# Shaping an antibody against a RelE/ParE family toxin

The target was a type II toxin-antitoxin system RelE/ParE family toxin from Actinomycetes.

Target sequence: MAPPFVLAFSVEAQQTLVDLKRPQHGKKKKKVDKALKLLQDAGPGYPGLNSHKLNGLTGPGGADLWDSYVENNTPSAWRIYWVYGDNDYIFVVEIGPHK

Starting antibody Fv, with heavy (HC) and light (LC) chains each numbered sequentially: VH: QVQLVQSGAEVKKPGSSVKVSCKASGGSSRYYAISWVRQAPGQGLEYLGYIELFPGTARYNQKFKGRVTITADKSTSTAYMELSSLRSEDTAVYYCARGYVFVIGGSPKFYWGQGTMVTVSS VL: DVVMTQSPLSLPVTLGQPASISCRSSQSLVSWFGYSFLYWFQQRPGQSPRRLIYKVSNRDSGVPDRFSGSGSGTDFTLKISRVEAEDVGVYYCMQFDYLLATFGQGTKLEIK

The predicted pose of the binder on its target:
């Protein structure tokens, strides 16, 4: 599939996005918004996203689970966890600190 | 083309429960949500909650917390809404609707079921 | 809870004339990537609701271009440039920026 992608969000990812609207999360919100915009407009192949398949892990419906960077690789750095959907969709499973 | 077919009308006594089904057919995506909305006679629309078919996570209107349960059977592409402890004010047409509720980009499709009349009377 | 307030609640319009429906939210519908998850639905007599507008201003497939949506922040508007007989029904705004959707009270459009 080729960008632009349509991003659909899990309940958990939606909760994170709503929580990020709070003023104390302003810096984190900007980073998340930028990463999601890149994922949508440029797709997972954009170099700064460092997207990779998580070997041995599957997402909802048994699809291959991927992650992409929100932040530099630091302790508890945030990632976007997602799966390819049908057509030009990406289903965002979770957004949050690296586990 | 996606079609949503709901179960038939129900007449219930106060204090009982009702479970309305919504079977989706057509379409190719497995990553979608089923929302539940109701409309009392002569009144506006009221959102009950939704379930994402995968991973199966539901979220509810706090007004109905504890009385509404939304579930899905992935093998039959059927969602269910169960409302317990029924009162006369729960008399309404209950609709299911399919689509991604929270979507960025594209032109998301959104499909409604035909509605299920639930009447609560003593 | 985000409260959506519509005005007017009753809207008699002469055929061919414009109509305008206001929707106000109790909290700012903060755009994400420039989006606000504000929707307009039409419910014709005896029918299921139909989505007209998604994300403030985008017409759904099959919706005539006489329908337009606009607004930002807390104030949103649905306009019909020339009302036709088939436009009779109730119009609802809905927000989904705060996880759980909430609807306005509805605006009943009638031909006078």
């Amino acid at each position: 599939m080729a960008p632009p992608f349509v991003l659909a969000f899990s309940v958990e990812a939606q909760q994170t996005l709503v929580d990020l609207k709070r003023p104390q999360h302003g810096k984190k919100k900007k980073k998340v918004d930028k990463a999601l915009k890149l994922l949508q407009d440029a797709g997972p192949g954009y170099p700064g996203l460092n997207s990779h398949k998580l070997n041995g892990l599957t997402g909802p419906g048994g699809a291959d689970l991927w992650d992409s960077y929100v932040e530099n690789n630091t302790p508890s750095a945030w990632r976007i966890y997602w799966v390819y959907g049908d057509n030009d969709y990406i289903f965002v499973v979770e957004i949050g600190p690296h586990k | 083309q996606v079609q949503l077919v709901q179960s038939g009308a129900e007449v219930k006594k106060p204090g009982s429960s009702v479970k309305v089904s919504c079977k989706a057919s057509g379409g190719s995506s497995r990553y979608y949500a089923i929302s539940w909305v109701r409309q009392a006679p002569g009144q506006g629309l009221e959102y009950l909650g939704y379930i994402e078919l995968f991973p199966g996570t539901a979220r509810y209107n706090q007004k109905f917390k504890g009385r509404v349960t939304i579930t899905a059977d992935k093998s039959t592409s059927t969602a269910y809404m169960e409302l317990s402890s029924l009162r006369s004010e729960d008399t309404a047409v209950y609709y299911c609707a399919r689509g991604y509720v929270f979507v960025i980009g594209g032109s998301p499709k959104f499909y409604w079921g035909q509605g299920t009349m639930v009447t609560v009377s003593s | 809870d985000v409260v959506m307030t519509q005005s007017p609640l009753s809207l008699p319009v002469t055929l061919g004339q414009p109509a305008s429906i206001s929707c106000r939210s109790s909290q700012s519908l903060v755009s994400w990537f420039g989006y606000s998850f504000l929707y307009w639905f039409q419910q014709r007599p005896g029918q299921s609701p139909r989505r007209l507008i998604y994300k403030v201003s985008n017409r759904d497939s099959g919706v005539p271009d006489r329908f337009s949506g606009s607004g930002s922040g807390t104030d949103f508007t649905l306009k019909i440039s020339r009302v036709e007989a088939e436009d009779v029904g109730v119009y609802y705004c809905m927000q989904f920026d705060y996880l759980l959707a909430t609807f306005g009270q509805g605006t009943k459009l009638e031909i006078k």

No experiment stands behind these structures or binding outcomes; all are predictions.

## The heavy-chain loops and the light chain's aromatic pair

The binder bearing HC F102L+V103L was predicted to perform like its parent, the starting design. In CDR-H3, HC F102 had lain against target F9, Q14 and L17, with a backbone hydrogen bond to F9. Leucine lost that bond and the L17 contact, while HC L103 reached target V6 as well as A8. Gains and losses may have cancelled, and neither change was kept.

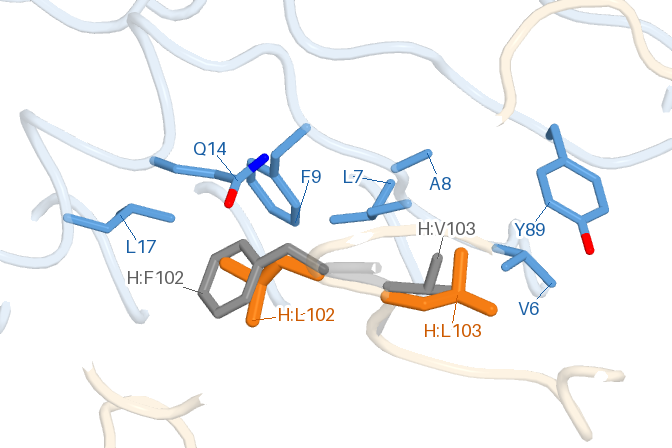
HC F102L+V103L near target V6, A8, F9, Q14 and L17, with old side chains gray, new ones orange and target residues blue. Dashes in these pictures mark polar contacts in a single prediction; some don't hold up in repeat predictions, and the text doesn't count them.

Consider HC S28M, which worsened predicted binding and was dropped. This CDR-H1 serine had only grazed target D86, and the variant could not be placed reliably on the target. So faint a contact did not explain the loss.

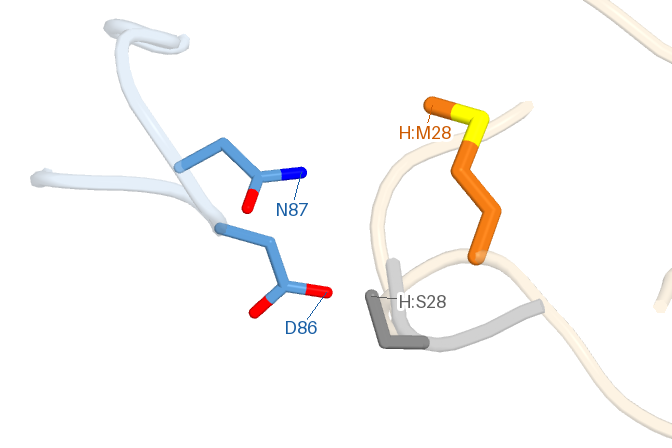
HC S28M beside target D86 and N87.

In the LC F33Y variant, the modelled interaction was preserved. The CDR-L1 phenylalanine had rested on helical target residues D33, L36 and K37. Tyrosine kept the L36 contact and hydrogen-bonded to the K37 backbone, apparently an even trade of packing for polar contact. The parent stayed.

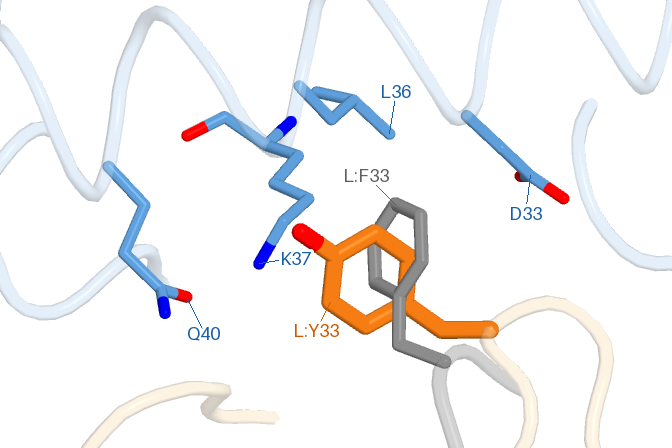
LC F33Y near target D33, L36 and K37, with the old binder laid onto the new pose.

When HC F102V + LC L99T was introduced, predicted binding declined, and the pair was discarded. It removed the ring lying on target F9 and a CDR-L3 leucine that had touched target Q14, Q15 and V18. The shorter replacements may have covered these surfaces poorly, but no dependable structure emerged, and neither change could be blamed alone.

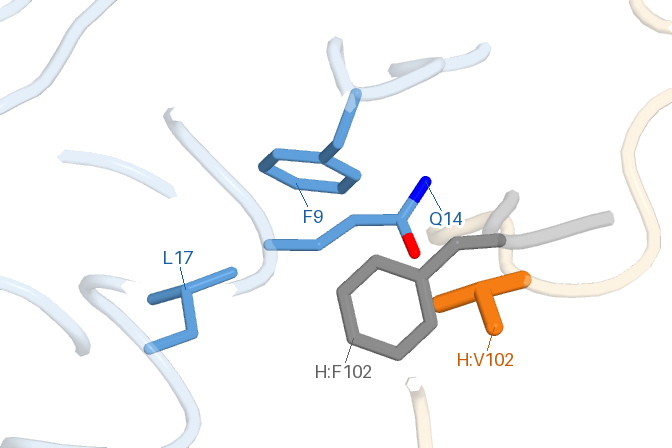
HC F102V beside target F9, Q14 and L17.

Relative to the parent, LC W32D strengthened the predicted association. The CDR-L1 tryptophan had spread across target F9, L17, D33 and L36. Aspartate gave up that packing and formed a salt bridge with target K29. Pairing with lysine seemingly outweighed both the lost surface and the nearby negative charge of target D33. This variant became the parent.

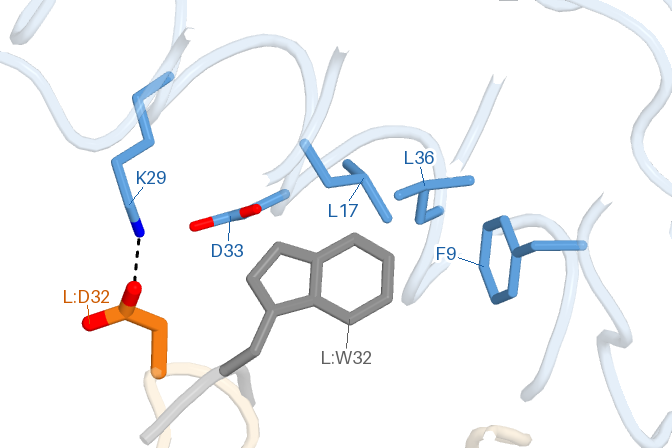
LC W32D among target F9, L17, K29, D33 and L36.

## The rim and the patch around target P60

The binder bearing HC V101G+P108E + LC Y35D was predicted to match the parent and was not kept. HC position 101 in CDR-H3 and LC position 35 in CDR-L1 made no lasting target contact before or after, and HC position 108 only brushed target Y89 either way. New contacts elsewhere, including a hydrogen bond from the HC S107 backbone to target Y89, brought no evident benefit.

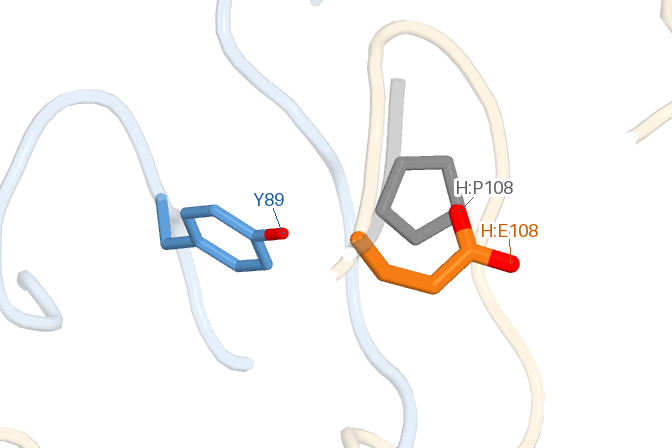
HC P108E beside target Y89.

Consider HC Y31R, which made predicted binding far worse and was rejected. This CDR-H1 tyrosine had nestled against target P60, V83, G85 and F91 and hydrogen-bonded to the P60 backbone. The variant yielded no trustworthy placement. A flexible, charged side chain was probably a poor substitute for a ring on this largely nonpolar patch.

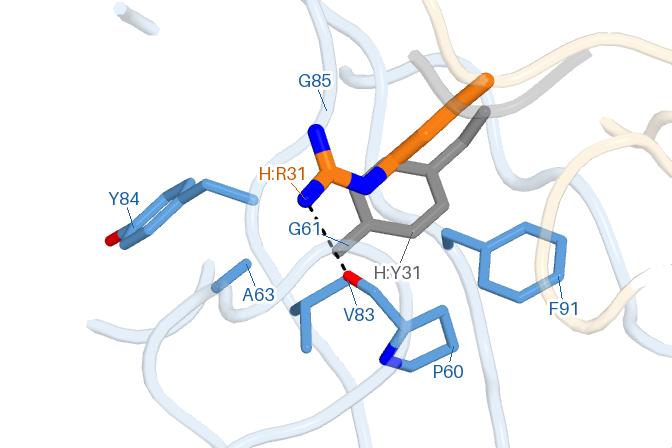
HC Y31R near target P60, V83, G85 and F91.

In the HC P108E + LC S31P+F33Y variant, the modelled interaction was strengthened. HC E108 still only skimmed target Y89, and LC P31, like the serine before it, had no steady partner. LC F33 had touched just target L36 in this parent, whereas tyrosine added packing and a hydrogen bond with target D33.

That bond was the most visible gain, but LC F33Y alone had been neutral earlier. Its new neighbours may have mattered, including a proline that could stiffen CDR-L1. All three changes were carried forward, with the credit unresolved.

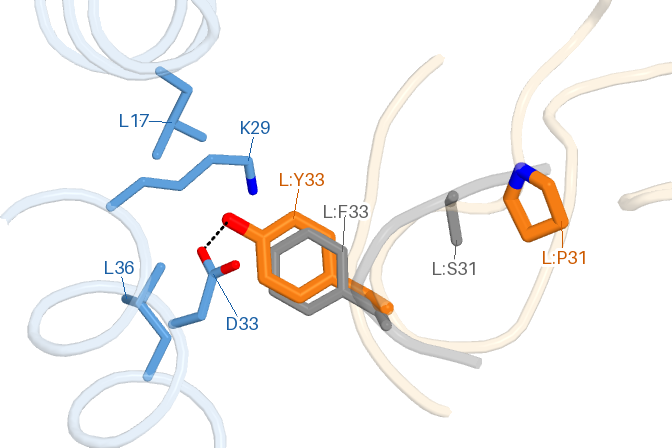
LC S31P+F33Y near target L17, K29, D33 and L36.

## Target V11 and the helical lysines

Relative to the parent, HC E52D did not appreciably alter the predicted association and was not adopted. The shorter CDR-H2 acid lost contact with target S10 but still touched target V11 and hydrogen-bonded to its backbone, which was apparently enough.

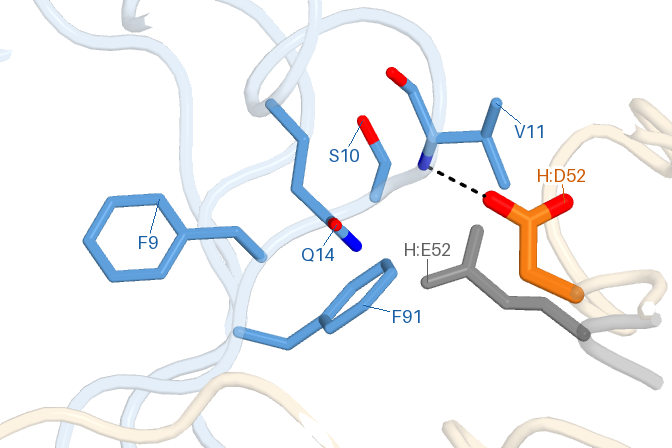
HC E52D beside target S10, V11 and Q14.

The binder bearing HC E52D+V103I + LC D32F was predicted to underperform the parent and was set aside. HC D52 behaved as before, while HC I103 lost the valine's close fit against target V6 and A8. LC D32 had by now formed salt bridges with target K21 and K29; phenylalanine replaced these with packing against L17 and K21. The hydrogen bond from LC Y33 to target D33 also disappeared. Lost charge pairing was a plausible cause, though HC V103I could have contributed.

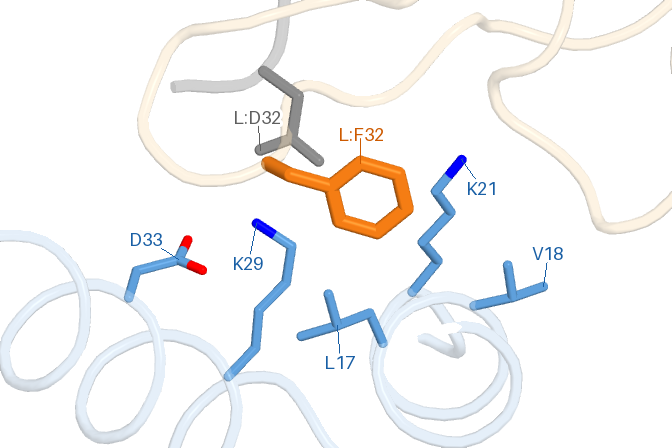
LC D32F near target L17, K21, K29 and D33.

Consider HC R30V + LC D32Q, which also lowered predicted binding and left the parent in place. In CDR-H1, valine could not reproduce the arginine's hydrogen bond to the target G61 backbone. LC Q32 touched target L17 and hydrogen-bonded to target D33, but the lysine salt bridges were gone, as was the LC Y33 hydrogen bond. This again suggested that negative charge suited LC position 32, without isolating it.

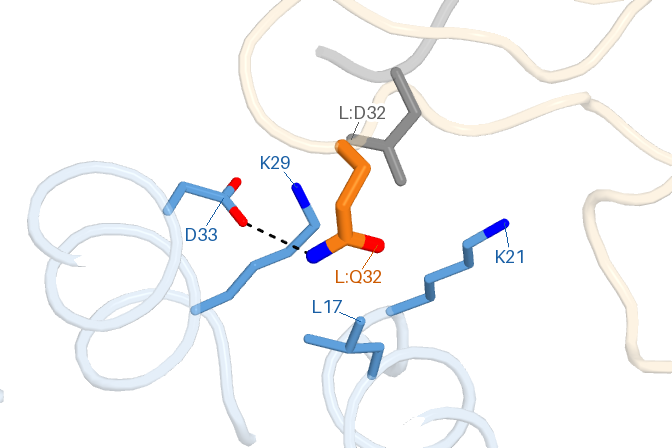
LC D32Q among target L17, K21, K29 and D33.

## CDR-H1 beside target D86 and G61

In the HC S28R+F54H + LC Y33D variant, the computed interaction was weakened, so nothing was retained. HC S28 had touched target D86 and hydrogen-bonded to N87, whereas arginine scarcely reached D86. In CDR-H2, HC H54 kept the phenylalanine's contacts with target P60 and G61. LC Y33D gave up the tyrosine's packing and hydrogen bond and put an acid near target D33. The losses at HC 28 and LC 33 seemed the likelier causes.

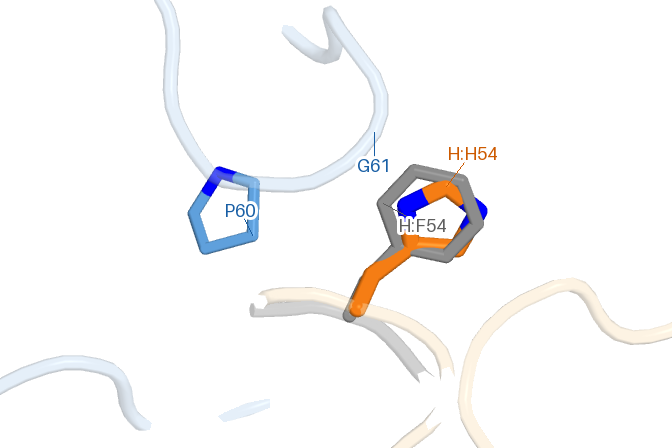
HC F54H beside target P60 and G61.

When HC S29K + LC Y98L was introduced, predicted binding held steady, and the parent remained. HC position 29 bonded to target D86 through its backbone, which lysine did just as serine had. In CDR-L3, leucine lost most of the tyrosine's contact with target V18 and K21, perhaps offset by a new hydrogen bond from HC S28 to target D86 and by LC L99 meeting target Q14.

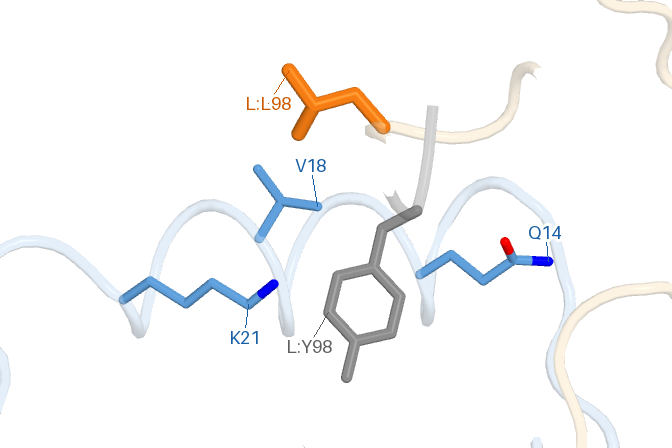
LC Y98L near target Q14, V18 and K21.

Relative to the parent, HC R30K+Y31L greatly weakened the predicted association and was discarded. Lysine lost the arginine's bond to the target G61 backbone. Leucine retained target F91 but lost P60, V83 and G85, along with the hydrogen bond to P60. Together with HC Y31R, this suggested that the patch needed tyrosine's broad ring or hydroxyl beyond simple hydrophobicity, although HC R30K may have shared the blame.

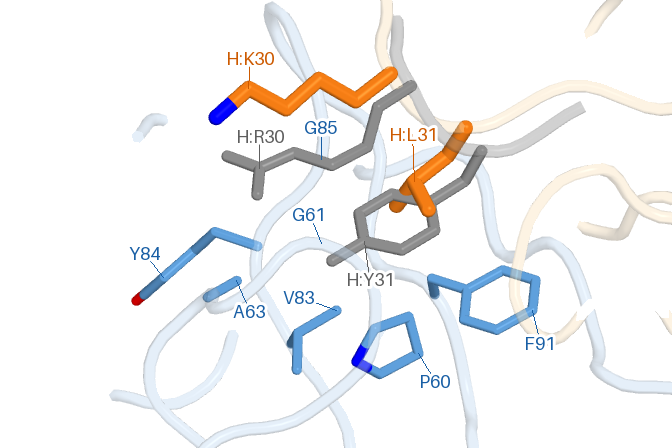
HC R30K+Y31L near target P60, G61, V83 and F91.

## CDR-H2, CDR-H3 and the target's strands

The binder bearing HC P55R+R59I was predicted to outperform the parent and replaced it. In CDR-H2, HC P55 had touched target P60; arginine instead formed salt bridges with target E12 and E94. HC R59 had only grazed target V11 and Q15, while isoleucine settled against V11. Both changes looked chemically apt, so neither earned sole credit. Together they apparently outweighed HC E52 now lying near the like-charged target E12.

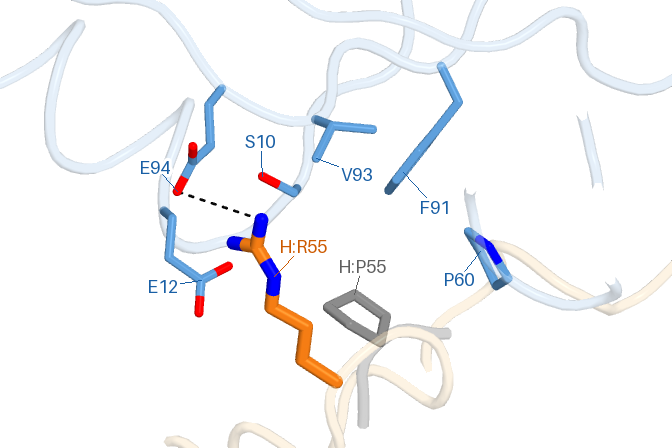
HC P55R near target E12, P60 and E94.

Consider HC I104Q+G106P+S107Y, which left predicted binding about the same and was not kept. HC I104 had paired its backbone with that of target L7 and leaned on F9; glutamine hydrogen-bonded to target Q40 instead. HC P106 lost the glycine's faint touch on target V6, while HC Y107 exchanged a backbone bond to target Y89 for packing against V6. This stretch of CDR-H3 seemed able to trade one set of contacts for another.

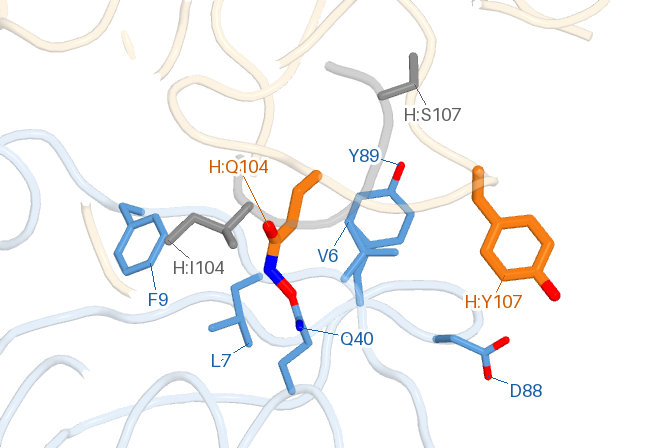
HC I104Q+S107Y near target V6, L7, F9, Q40 and Y89.

## The whole interface

The best design carried HC P55R+R59I+P108E and LC S31P+W32D+F33Y. It was predicted to bind far better than the starting antibody, with moderate confidence in the modelled interface.

Final sequence: VH: QVQLVQSGAEVKKPGSSVKVSCKASGGSSRYYAISWVRQAPGQGLEYLGYIELFRGTAIYNQKFKGRVTITADKSTSTAYMELSSLRSEDTAVYYCARGYVFVIGGSEKFYWGQGTMVTVSS VL: DVVMTQSPLSLPVTLGQPASISCRSSQSLVPDYGYSFLYWFQQRPGQSPRRLIYKVSNRDSGVPDRFSGSGSGTDFTLKISRVEAEDVGVYYCMQFDYLLATFGQGTKLEIK

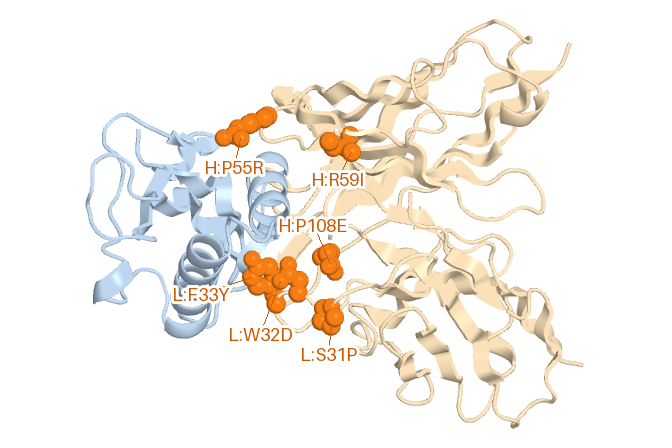
The final complex, with the target pale blue, the binder pale orange and side chains that differ from the start as orange spheres.

The predictions favored tyrosine at HC 31 against target P60, V83 and F91, and a large nonpolar residue at HC 102 against target F9. At HC 52, either acid served to hold the target V11 backbone. Around these sites, they favored complementary chemistry: aspartate at LC 32 toward target K21 and K29, arginine at HC 55 toward target E12 and E94, isoleucine at HC 59 on target V11, and tyrosine at LC 33 beside target D33. Of those gains, only LC W32D was shown by a single change.

The predictions argued most strongly against replacing HC Y31. More tentatively, they disfavored long side chains at HC 28, valine at HC 102, replacing HC R30, removing the charge at LC 32 and placing an acid at LC 33.